The target is a CRM domain-containing protein from Desulfobulbaceae, a member of a family known for binding RNA. The site combines a loop rich in hydrophobic residues, the face of a neighbouring helix and a charged stretch near the C-terminus.

Target sequence: MTTKQKTLSSKQIRYLRSLGHHLVPVAMVGQHGMTKEVLDAVKAVLASHELIKVKIQNTASLERHEAAEALAAKTGAALVQVIGRSVLLFKANKDIRPDKRIALP

Starting nanobody: QVQLVESGGGLVQAGGSLRLSCTASGRTSDIDLVAWFRQAPGKEREFLATVILSDDYTYYMDSVKGRFTISRDKGKNTVYLQMDSLKPEDTAVYYCTALIQTPRILQYWGQGTQVTVSS

Backbone model:
Amino acid sequence: MTTKQKTLSSKQIRYLRSLGHHLVPVAMVGQHGMTKEVLDAVKAVLASHELIKVKIQNTASLERHEAAEALAAKTGAALVQVIGRSVLLFKANKDIRPDKRIALP
Amino acid sequence: QVQLVESGGGLVQAGGSLRLSCTASGRTSDIDLVAWFRQAPGKEREFLATVILSDDYTYYMDSVKGRFTISRDKGKNTVYLQMDSLKPEDTAVYYCTALIQTPRILQYWGQGTQVTVSS
């Protein structure tokens, strides 16, 4: 069972898109799709960084929006944006010091 | 502010090795993640690998897994990319990027270092 996905308001999504506009991807879903290794990598990055960009390589079997939604669901993140094959994910992390967390509007 | 400088690029024959360095200066204590990219002429930037500095978790793309290895020197604020079994298709400018978790999210990257692999 996947972890519960967070629901973001339209205002919160616009804010996160603004924050993430210039981010460069720091993880990628490769040709083998959403393997355990890939999901563990994205989860590990999300554990230290609340807002990240992930690149999805084209796999013949998955449409990019469906892959982005599955990635968000399987990692417990909210899907903020899909642009081309870049996916912006947000996951609030209460283990991060309050002064370092992203403050949602 | 953080500055990143890549170095260690150069010309090498196919099958050879190079070690790239990504050295951070400035307010480096907040860096949580470093990633490596490359860009060949006329192509989009390609993600290669990520390291999470708190626990040295590493993740590599299949195209470089087994050939490229990340290591680091905490005392020098330097992350290395050891590149073995180099191929002509590895020819590119190599960049590192650093990510800092703050309320505004800060990401920095360097100027790049050229790697040329001749056949």

All structures and outcomes here are computed from models of the interface, and none is measured. Numbering is sequential along each chain, with no antibody scheme. Substituted residues always belong to the nanobody, and the partners they touch belong to the target. Each mutant is compared with the reference, the best design so far, which is initially the starting nanobody.

The first mutant has histidine in place of Leu99, tyrosine in place of Gln101 and phenylalanine in place of Gln107, all in CDR3. It ranks far lower and yields no reliable pose. Leu99 rests against the target's His49, while the glutamines hydrogen-bond to the target's backbone, Gln101 at Glu50 and Lys100, and Gln107 at Val24. Aromatic rings may be poor stand-ins for those amides.

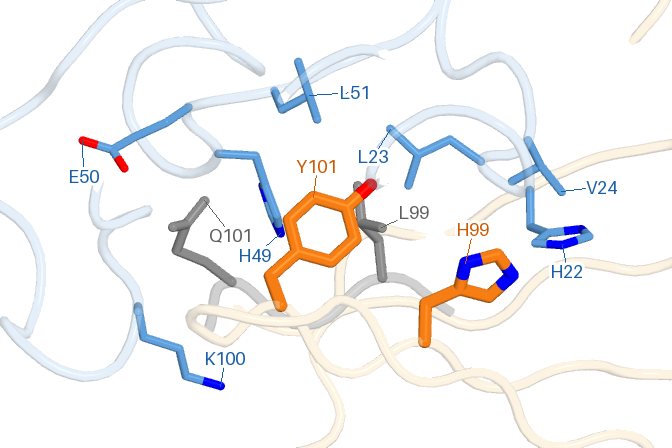
Tyrosine in place of Gln101 and histidine in place of Leu99 near the target's His49, Glu50 and Lys100, with old side chains gray, new ones orange and target residues blue. Throughout, dashed lines are the polar contacts of just the one model drawn; some don't hold up in repeat predictions, and the text doesn't count them.

Tyrosine in place of Asp32, isoleucine in place of Leu33 and isoleucine in place of Tyr57 make a much poorer predicted binder, with no trustworthy placement. In the reference, the CDR1 pair meets the target's His49, and Leu33 also reaches Val26 and Val45. Tyr57, in CDR2, covers the helix at Ala41 and Ala44. Any of these fits could be disturbed.

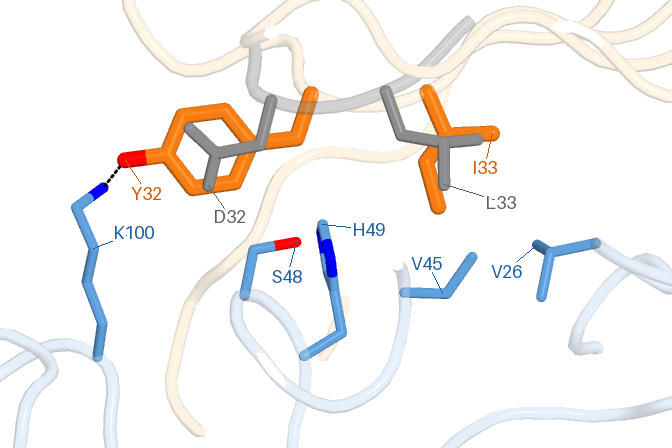
Isoleucine in place of Leu33 and tyrosine in place of Asp32, by the target's Val26, Val45 and His49.

Leucine in place of Asp32, glycine in place of Leu33 and leucine in place of Ile100 are expected to hurt badly. The model cannot settle on a complex. Ile100 only grazes the target's His49, so a likelier cost is the removal of Leu33's hydrophobic side chain.

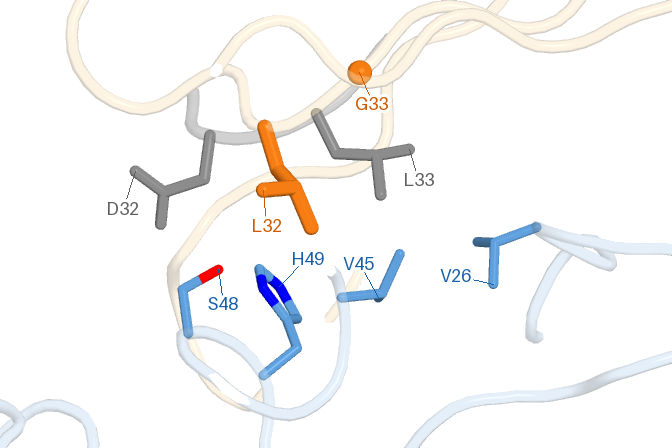
Leucine in place of Asp32 and glycine in place of Leu33, near the target's Val26, Val45 and His49.

A CDR2 mutant with proline in place of Thr50, alanine in place of Tyr57 and isoleucine in place of Tyr59 ranks far lower. The three original residues hydrogen-bond to the target's backbone at Val26, Ala41 and Met28 respectively, and all those bonds go. Proline meets Val45 and isoleucine meets Asp40 and Ala41, but the small alanine makes no lasting contact.

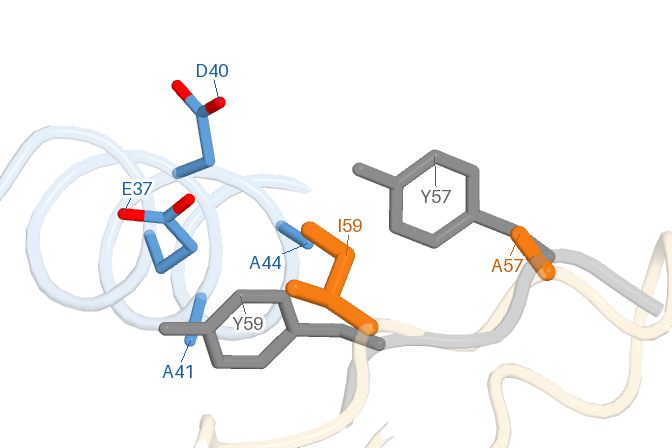
Isoleucine in place of Tyr59 and alanine in place of Tyr57 by the target's Glu37, Asp40, Ala41 and Ala44, with the old binder overlaid on the new pose.

With glutamate in place of Asp30, arginine in place of Leu99 and glycine in place of Pro103, the design ranks lower. Arginine keeps contact with the target's His49, reaches Leu23 and bonds to the backbone of Leu51. However, glutamate loses the salt bridge to the target's Lys100, and glycine gives up proline's packing along Asp99 to Arg101. The losses seem to outweigh the gains.

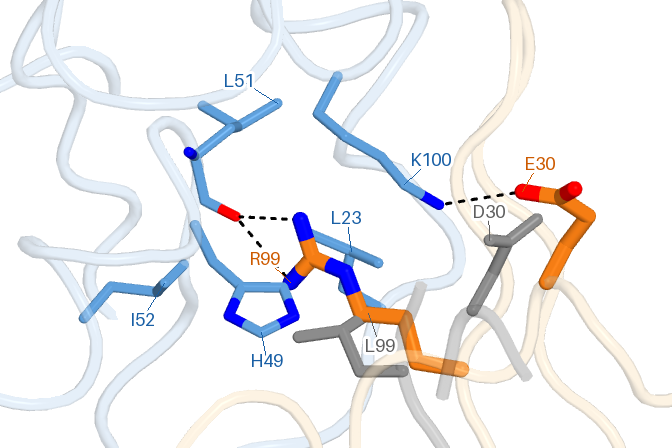
Arginine in place of Leu99 and glutamate in place of Asp30, with the target's Leu23, His49, Leu51 and Lys100.

Valine in place of Arg104, leucine in place of Ile105 and methionine in place of Gln107 give a far poorer predicted binder that has no dependable pose. Ile105 normally nestles among the target's Leu23, Leu51 and Ile102, where shape may matter. Methionine also cannot reproduce Gln107's hydrogen bond.

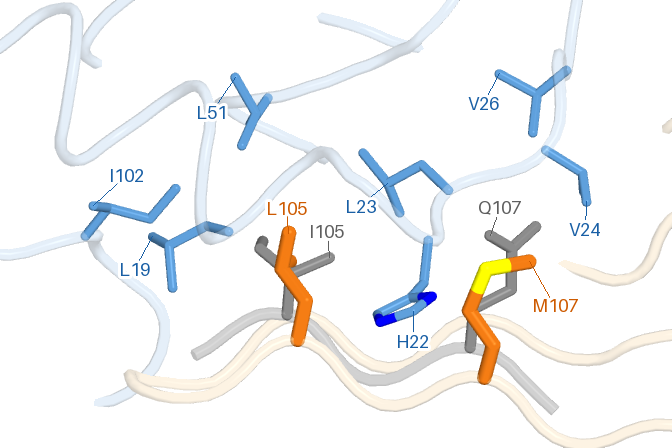
Leucine in place of Ile105 and methionine in place of Gln107, near the target's Leu23, Val24, Leu51 and Ile102.

Next come valine in place of Ile100, isoleucine in place of Gln101 and valine in place of Pro103. The mutant ranks far lower, and its position on the target is uncertain. Gln101 bonds to both side chain and backbone of the target's Glu50, which a hydrocarbon side chain cannot do.

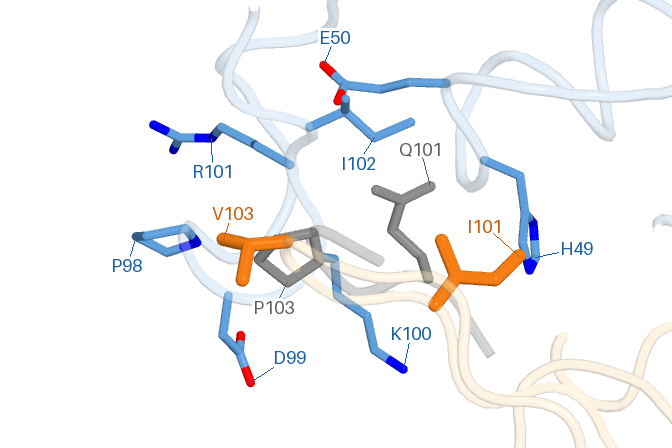
Isoleucine in place of Gln101 and valine in place of Pro103, beside the target's His49, Glu50 and Lys100.

Histidine in place of Thr50, glycine in place of Tyr59 and tyrosine in place of Arg104 are expected to hurt greatly. Histidine preserves the bond to the target's Val26 backbone, and the new tyrosine finds no stable partner. Glycine abandons Tyr59's bond to Met28 and its packing against Glu37 and Ala41, perhaps the main cost.

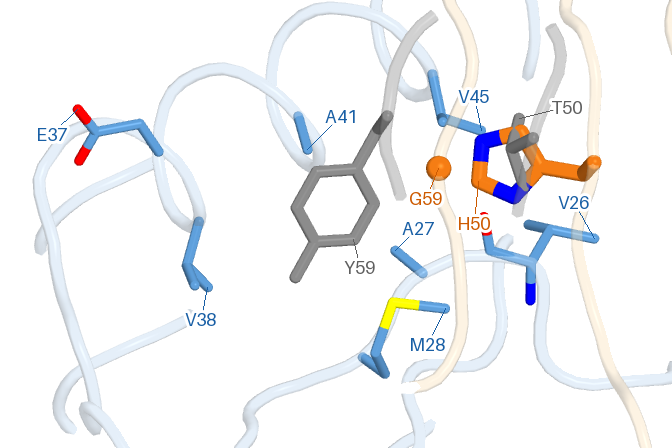
Histidine in place of Thr50 and glycine in place of Tyr59, with the target's Val26, Met28, Glu37 and Ala41.

The mutant carrying serine in place of Asp32, phenylalanine in place of Thr50 and valine in place of Ile100 ranks much lower. Serine hydrogen-bonds to the target's His49, and phenylalanine trades the Val26 bond for packing against Ala41 and Val45. Elsewhere, the nanobody's Gln101 loses its bond to the Glu50 backbone. The bulky ring may be shifting the fit.

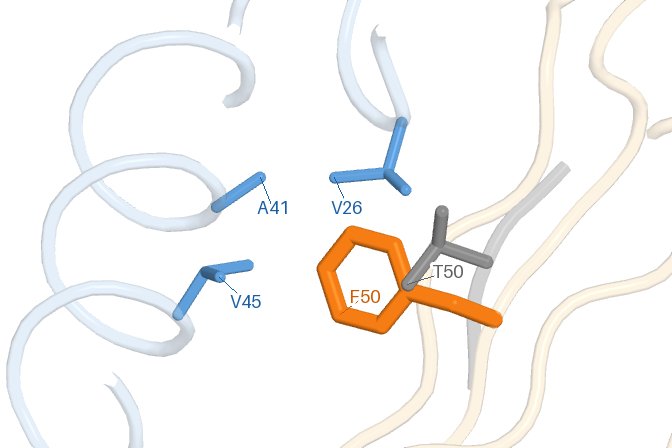
Phenylalanine in place of Thr50, among the target's Val26, Ala41 and Val45.

Glutamate in place of Asp30, phenylalanine in place of Tyr57 and methionine in place of Gln101 produce a much poorer predicted binder. No credible pose emerges. Each changes a polar contact: the salt bridge to the target's Lys100, the hydroxyl's bond to Ala41 and the amide's bonds around Glu50. Their effects cannot be separated.

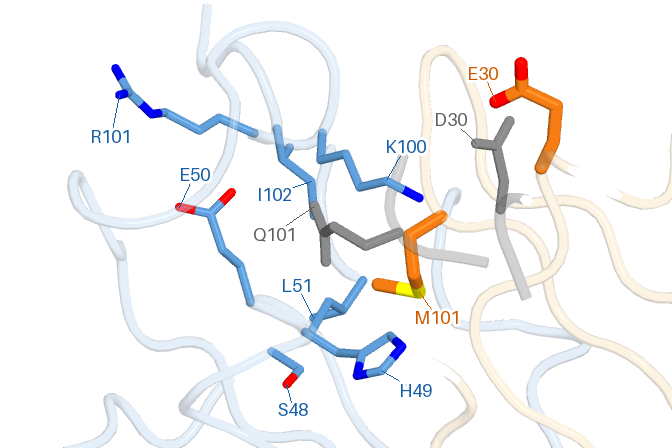
Methionine in place of Gln101 and glutamate in place of Asp30, near the target's His49, Glu50 and Lys100.

With histidine in place of Leu99, threonine in place of Pro103 and tryptophan in place of Arg104, the nanobody ranks far lower and docks unreliably. Arg104 merely brushes the target's Leu19, so the trouble may lie in altered packing at His49 or in a reshaped CDR3.

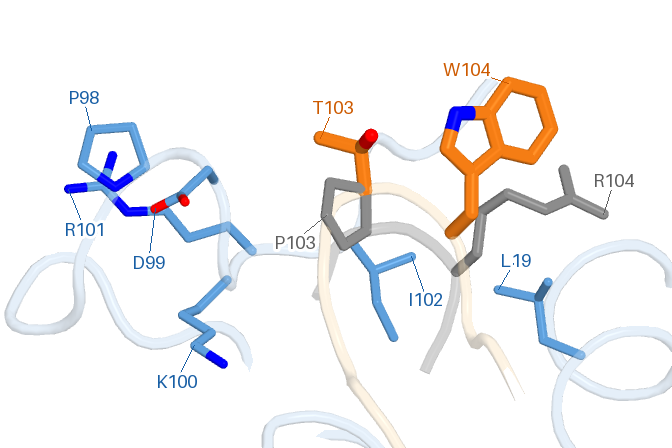
Threonine in place of Pro103 and tryptophan in place of Arg104, with the target's Leu19, Asp99, Lys100 and Arg101.

Serine in place of Asp32, isoleucine in place of Tyr57 and aspartate in place of Pro103 are expected to hurt severely, and leave the pose unresolved. The originals touch the target's His49, its helix alanines and its Asp99 to Arg101 stretch respectively, so widely separated contacts change at once.

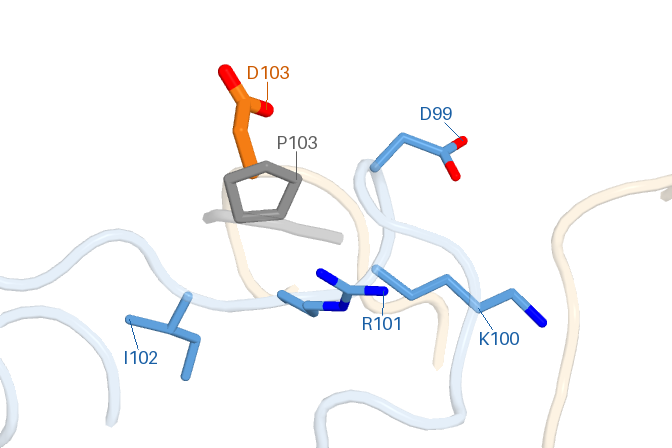
Aspartate in place of Pro103, beside the target's Asp99, Lys100 and Arg101.

A far poorer predicted binder results from glutamine in place of Thr102, isoleucine in place of Arg104 and leucine in place of Ile105. There is no firm pose to inspect. Only Ile105 packs closely in the reference, but Arg104 could matter for loop shape despite hardly meeting the target.

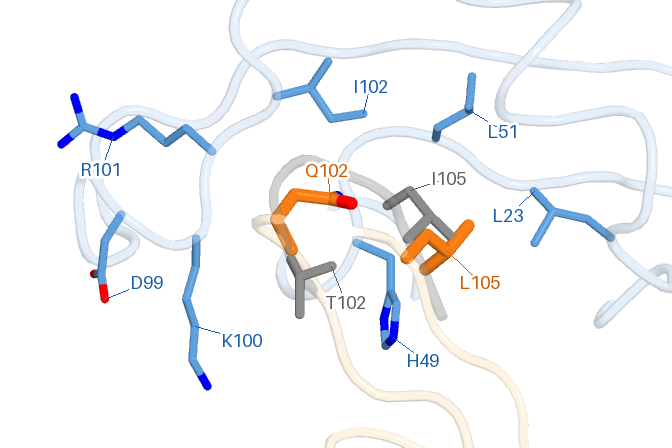
Leucine in place of Ile105 and glutamine in place of Thr102, near the target's Leu23, Leu51, Lys100 and Ile102.

Asparagine in place of Ala35, serine in place of Tyr57 and asparagine in place of Gln107 rank far lower together, without a convincing complex. Ala35 lies at the edge of contact with the target's Val26. Serine removes the ring from the helix, and the shorter amide at 107 may fall short of Val24's backbone.

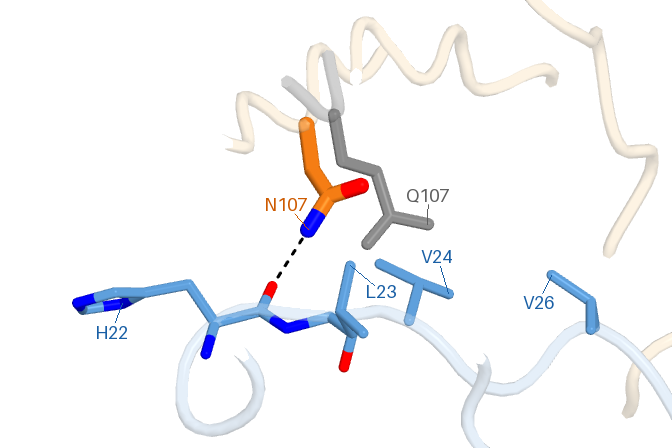
Asparagine in place of Gln107, by the target's Leu23, Val24 and Val26.

Valine in place of Ile52, phenylalanine in place of Leu99 and aspartate in place of Pro103 make a better predicted binder. Phenylalanine loses leucine's backbone bond to the target's His49 but packs across Leu23, Val24, Val26 and His49, plausibly filling a hydrophobic patch. Valine keeps Val45, while Asp103 leaves proline's partners and bonds through its backbone to Tyr15. In CDR1, Asp30 now forms a salt bridge with the target's Arg97, and Asp32 with Lys100. This mutant becomes the reference.

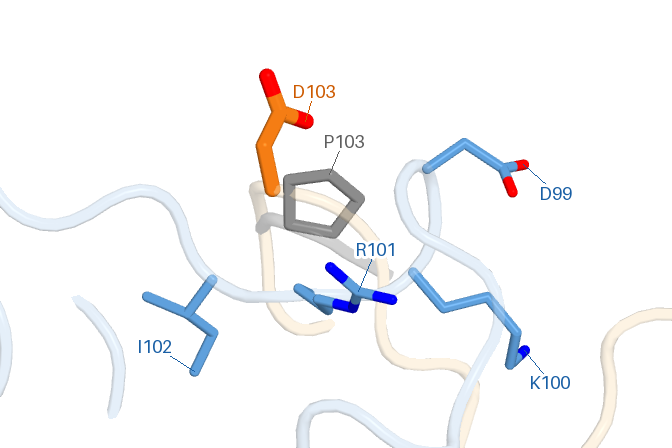
Aspartate in place of Pro103, shown with the target's Asp99, Lys100, Arg101 and Ile102.

On that background, leucine in place of Tyr57, tyrosine in place of Ile100 and methionine in place of Asp103 rank far lower, with no secure placement. Leucine may cover the target's Ala41 and Ala44 less well than a flat ring, though the CDR3 substitutions could also contribute.

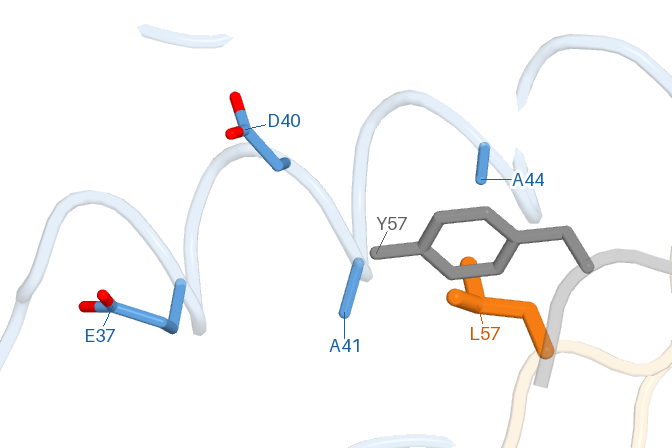
Leucine in place of Tyr57, near the target's Asp40, Ala41 and Ala44.

Valine in place of Thr50, arginine in place of Asp103 and valine in place of Ile105 are expected to help. Val50 gives up the bond to the target's Val26, and Arg103 only skims Tyr15, Leu19 and Asp99. Val105 keeps Leu19 and Leu23, exchanging His49 and Leu51 for Ile102, and the nanobody's Tyr59 gains Val38. These contacts do not clearly explain the improvement. All three substitutions carry forward.

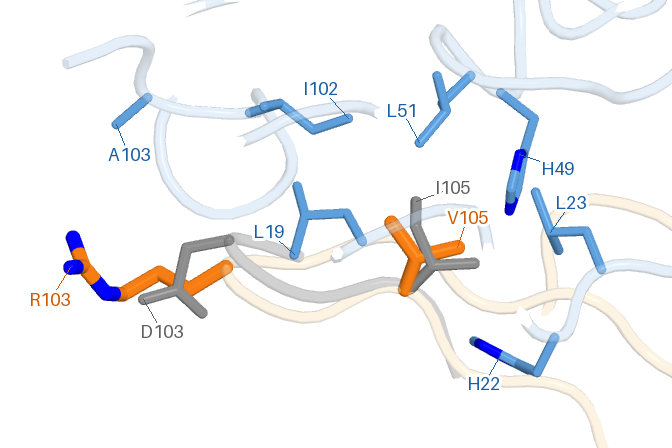
Valine in place of Ile105 and arginine in place of Asp103, with the target's Leu19, Leu23, Leu51 and Ile102.

Leucine in place of Val50, phenylalanine in place of Tyr57 and valine in place of Ile100 rank higher and become the new reference. The longer leucine reaches the target's Val26 and Val45, probably filling space valine leaves empty. Phenylalanine loses the hydroxyl's bond but keeps Ala41 and Ala44 and adds Asp40. Val100 stays peripheral, and the nanobody's Ser54 gains a hydrogen bond to the target's Ser48.

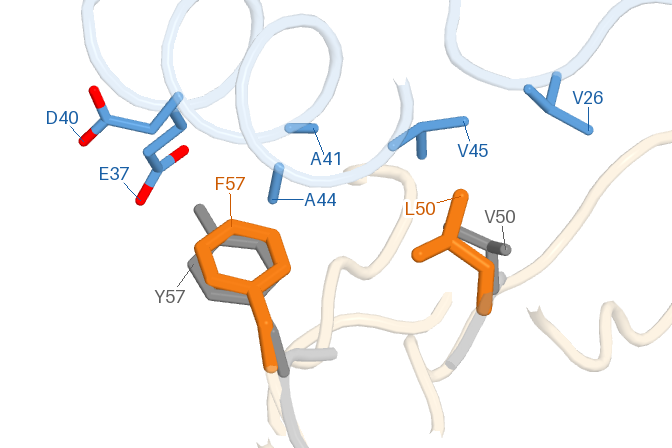
Phenylalanine in place of Tyr57 and leucine in place of Val50, with the target's Val26, Asp40, Ala41, Ala44 and Val45.

Serine in place of Asp32, valine in place of Phe99 and tyrosine in place of Thr102 give a much poorer predicted binder. Serine bonds to the target's His49 but forfeits the Lys100 salt bridge, and valine retains only His49 from phenylalanine's patch. Asp30's bridge to Arg97 goes too. Tyrosine's new packing against Lys100 apparently cannot compensate.

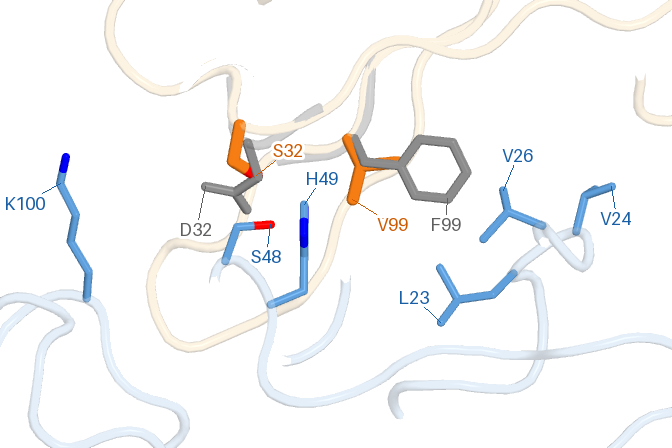
Valine in place of Phe99 and serine in place of Asp32, by the target's Leu23, Val24, Val26, His49 and Lys100.

The best design is therefore the reference carrying Leu50, Val52, Phe57, Phe99, Val100, Arg103 and Val105. It ranks far higher than the start, and its interface is modelled with confidence.

Final sequence: QVQLVESGGGLVQAGGSLRLSCTASGRTSDIDLVAWFRQAPGKEREFLALVVLSDDFTYYMDSVKGRFTISRDKGKNTVYLQMDSLKPEDTAVYYCTAFVQTRRVLQYWGQGTQVTVSS

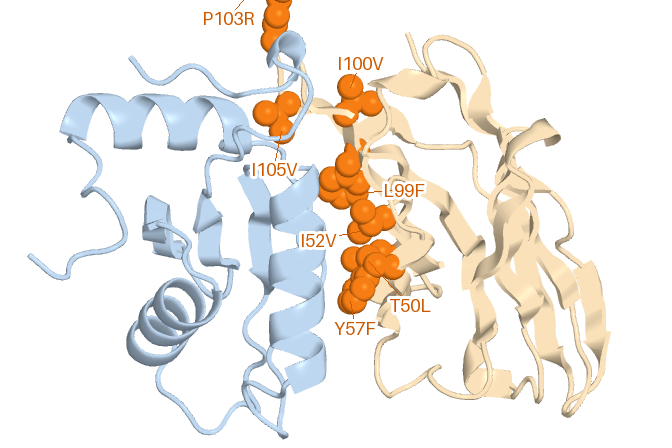
The whole final complex, with the target pale blue, the binder pale orange and side chains that differ from the start as orange spheres.

Because substitutions came in groups, no single one earns the credit, but the predictions favor a consistent pattern. The target's Leu23, Val24, Val26 and Val45 suit hydrophobic cover: phenylalanine at nanobody position 99, leucines at 33 and 50, and a compact valine at 105. Its helix around Ala41 suits aromatic rings at 57 and 59, while the nanobody's framework Phe37, Phe47 and Trp109 lie along the target's loop.

Polar anchors surround that core. The predictions favor glutamines at 101 and 107 for bonding to the target's backbone, aspartates at 30 and 32 facing its Arg97 and Lys100, and Lys65 opposite its Glu37. They disfavor the mutants that replace either glutamine or either aspartate, remove a ring at 57 or 59, put a ring at 50, place leucine at 105 or change Arg104.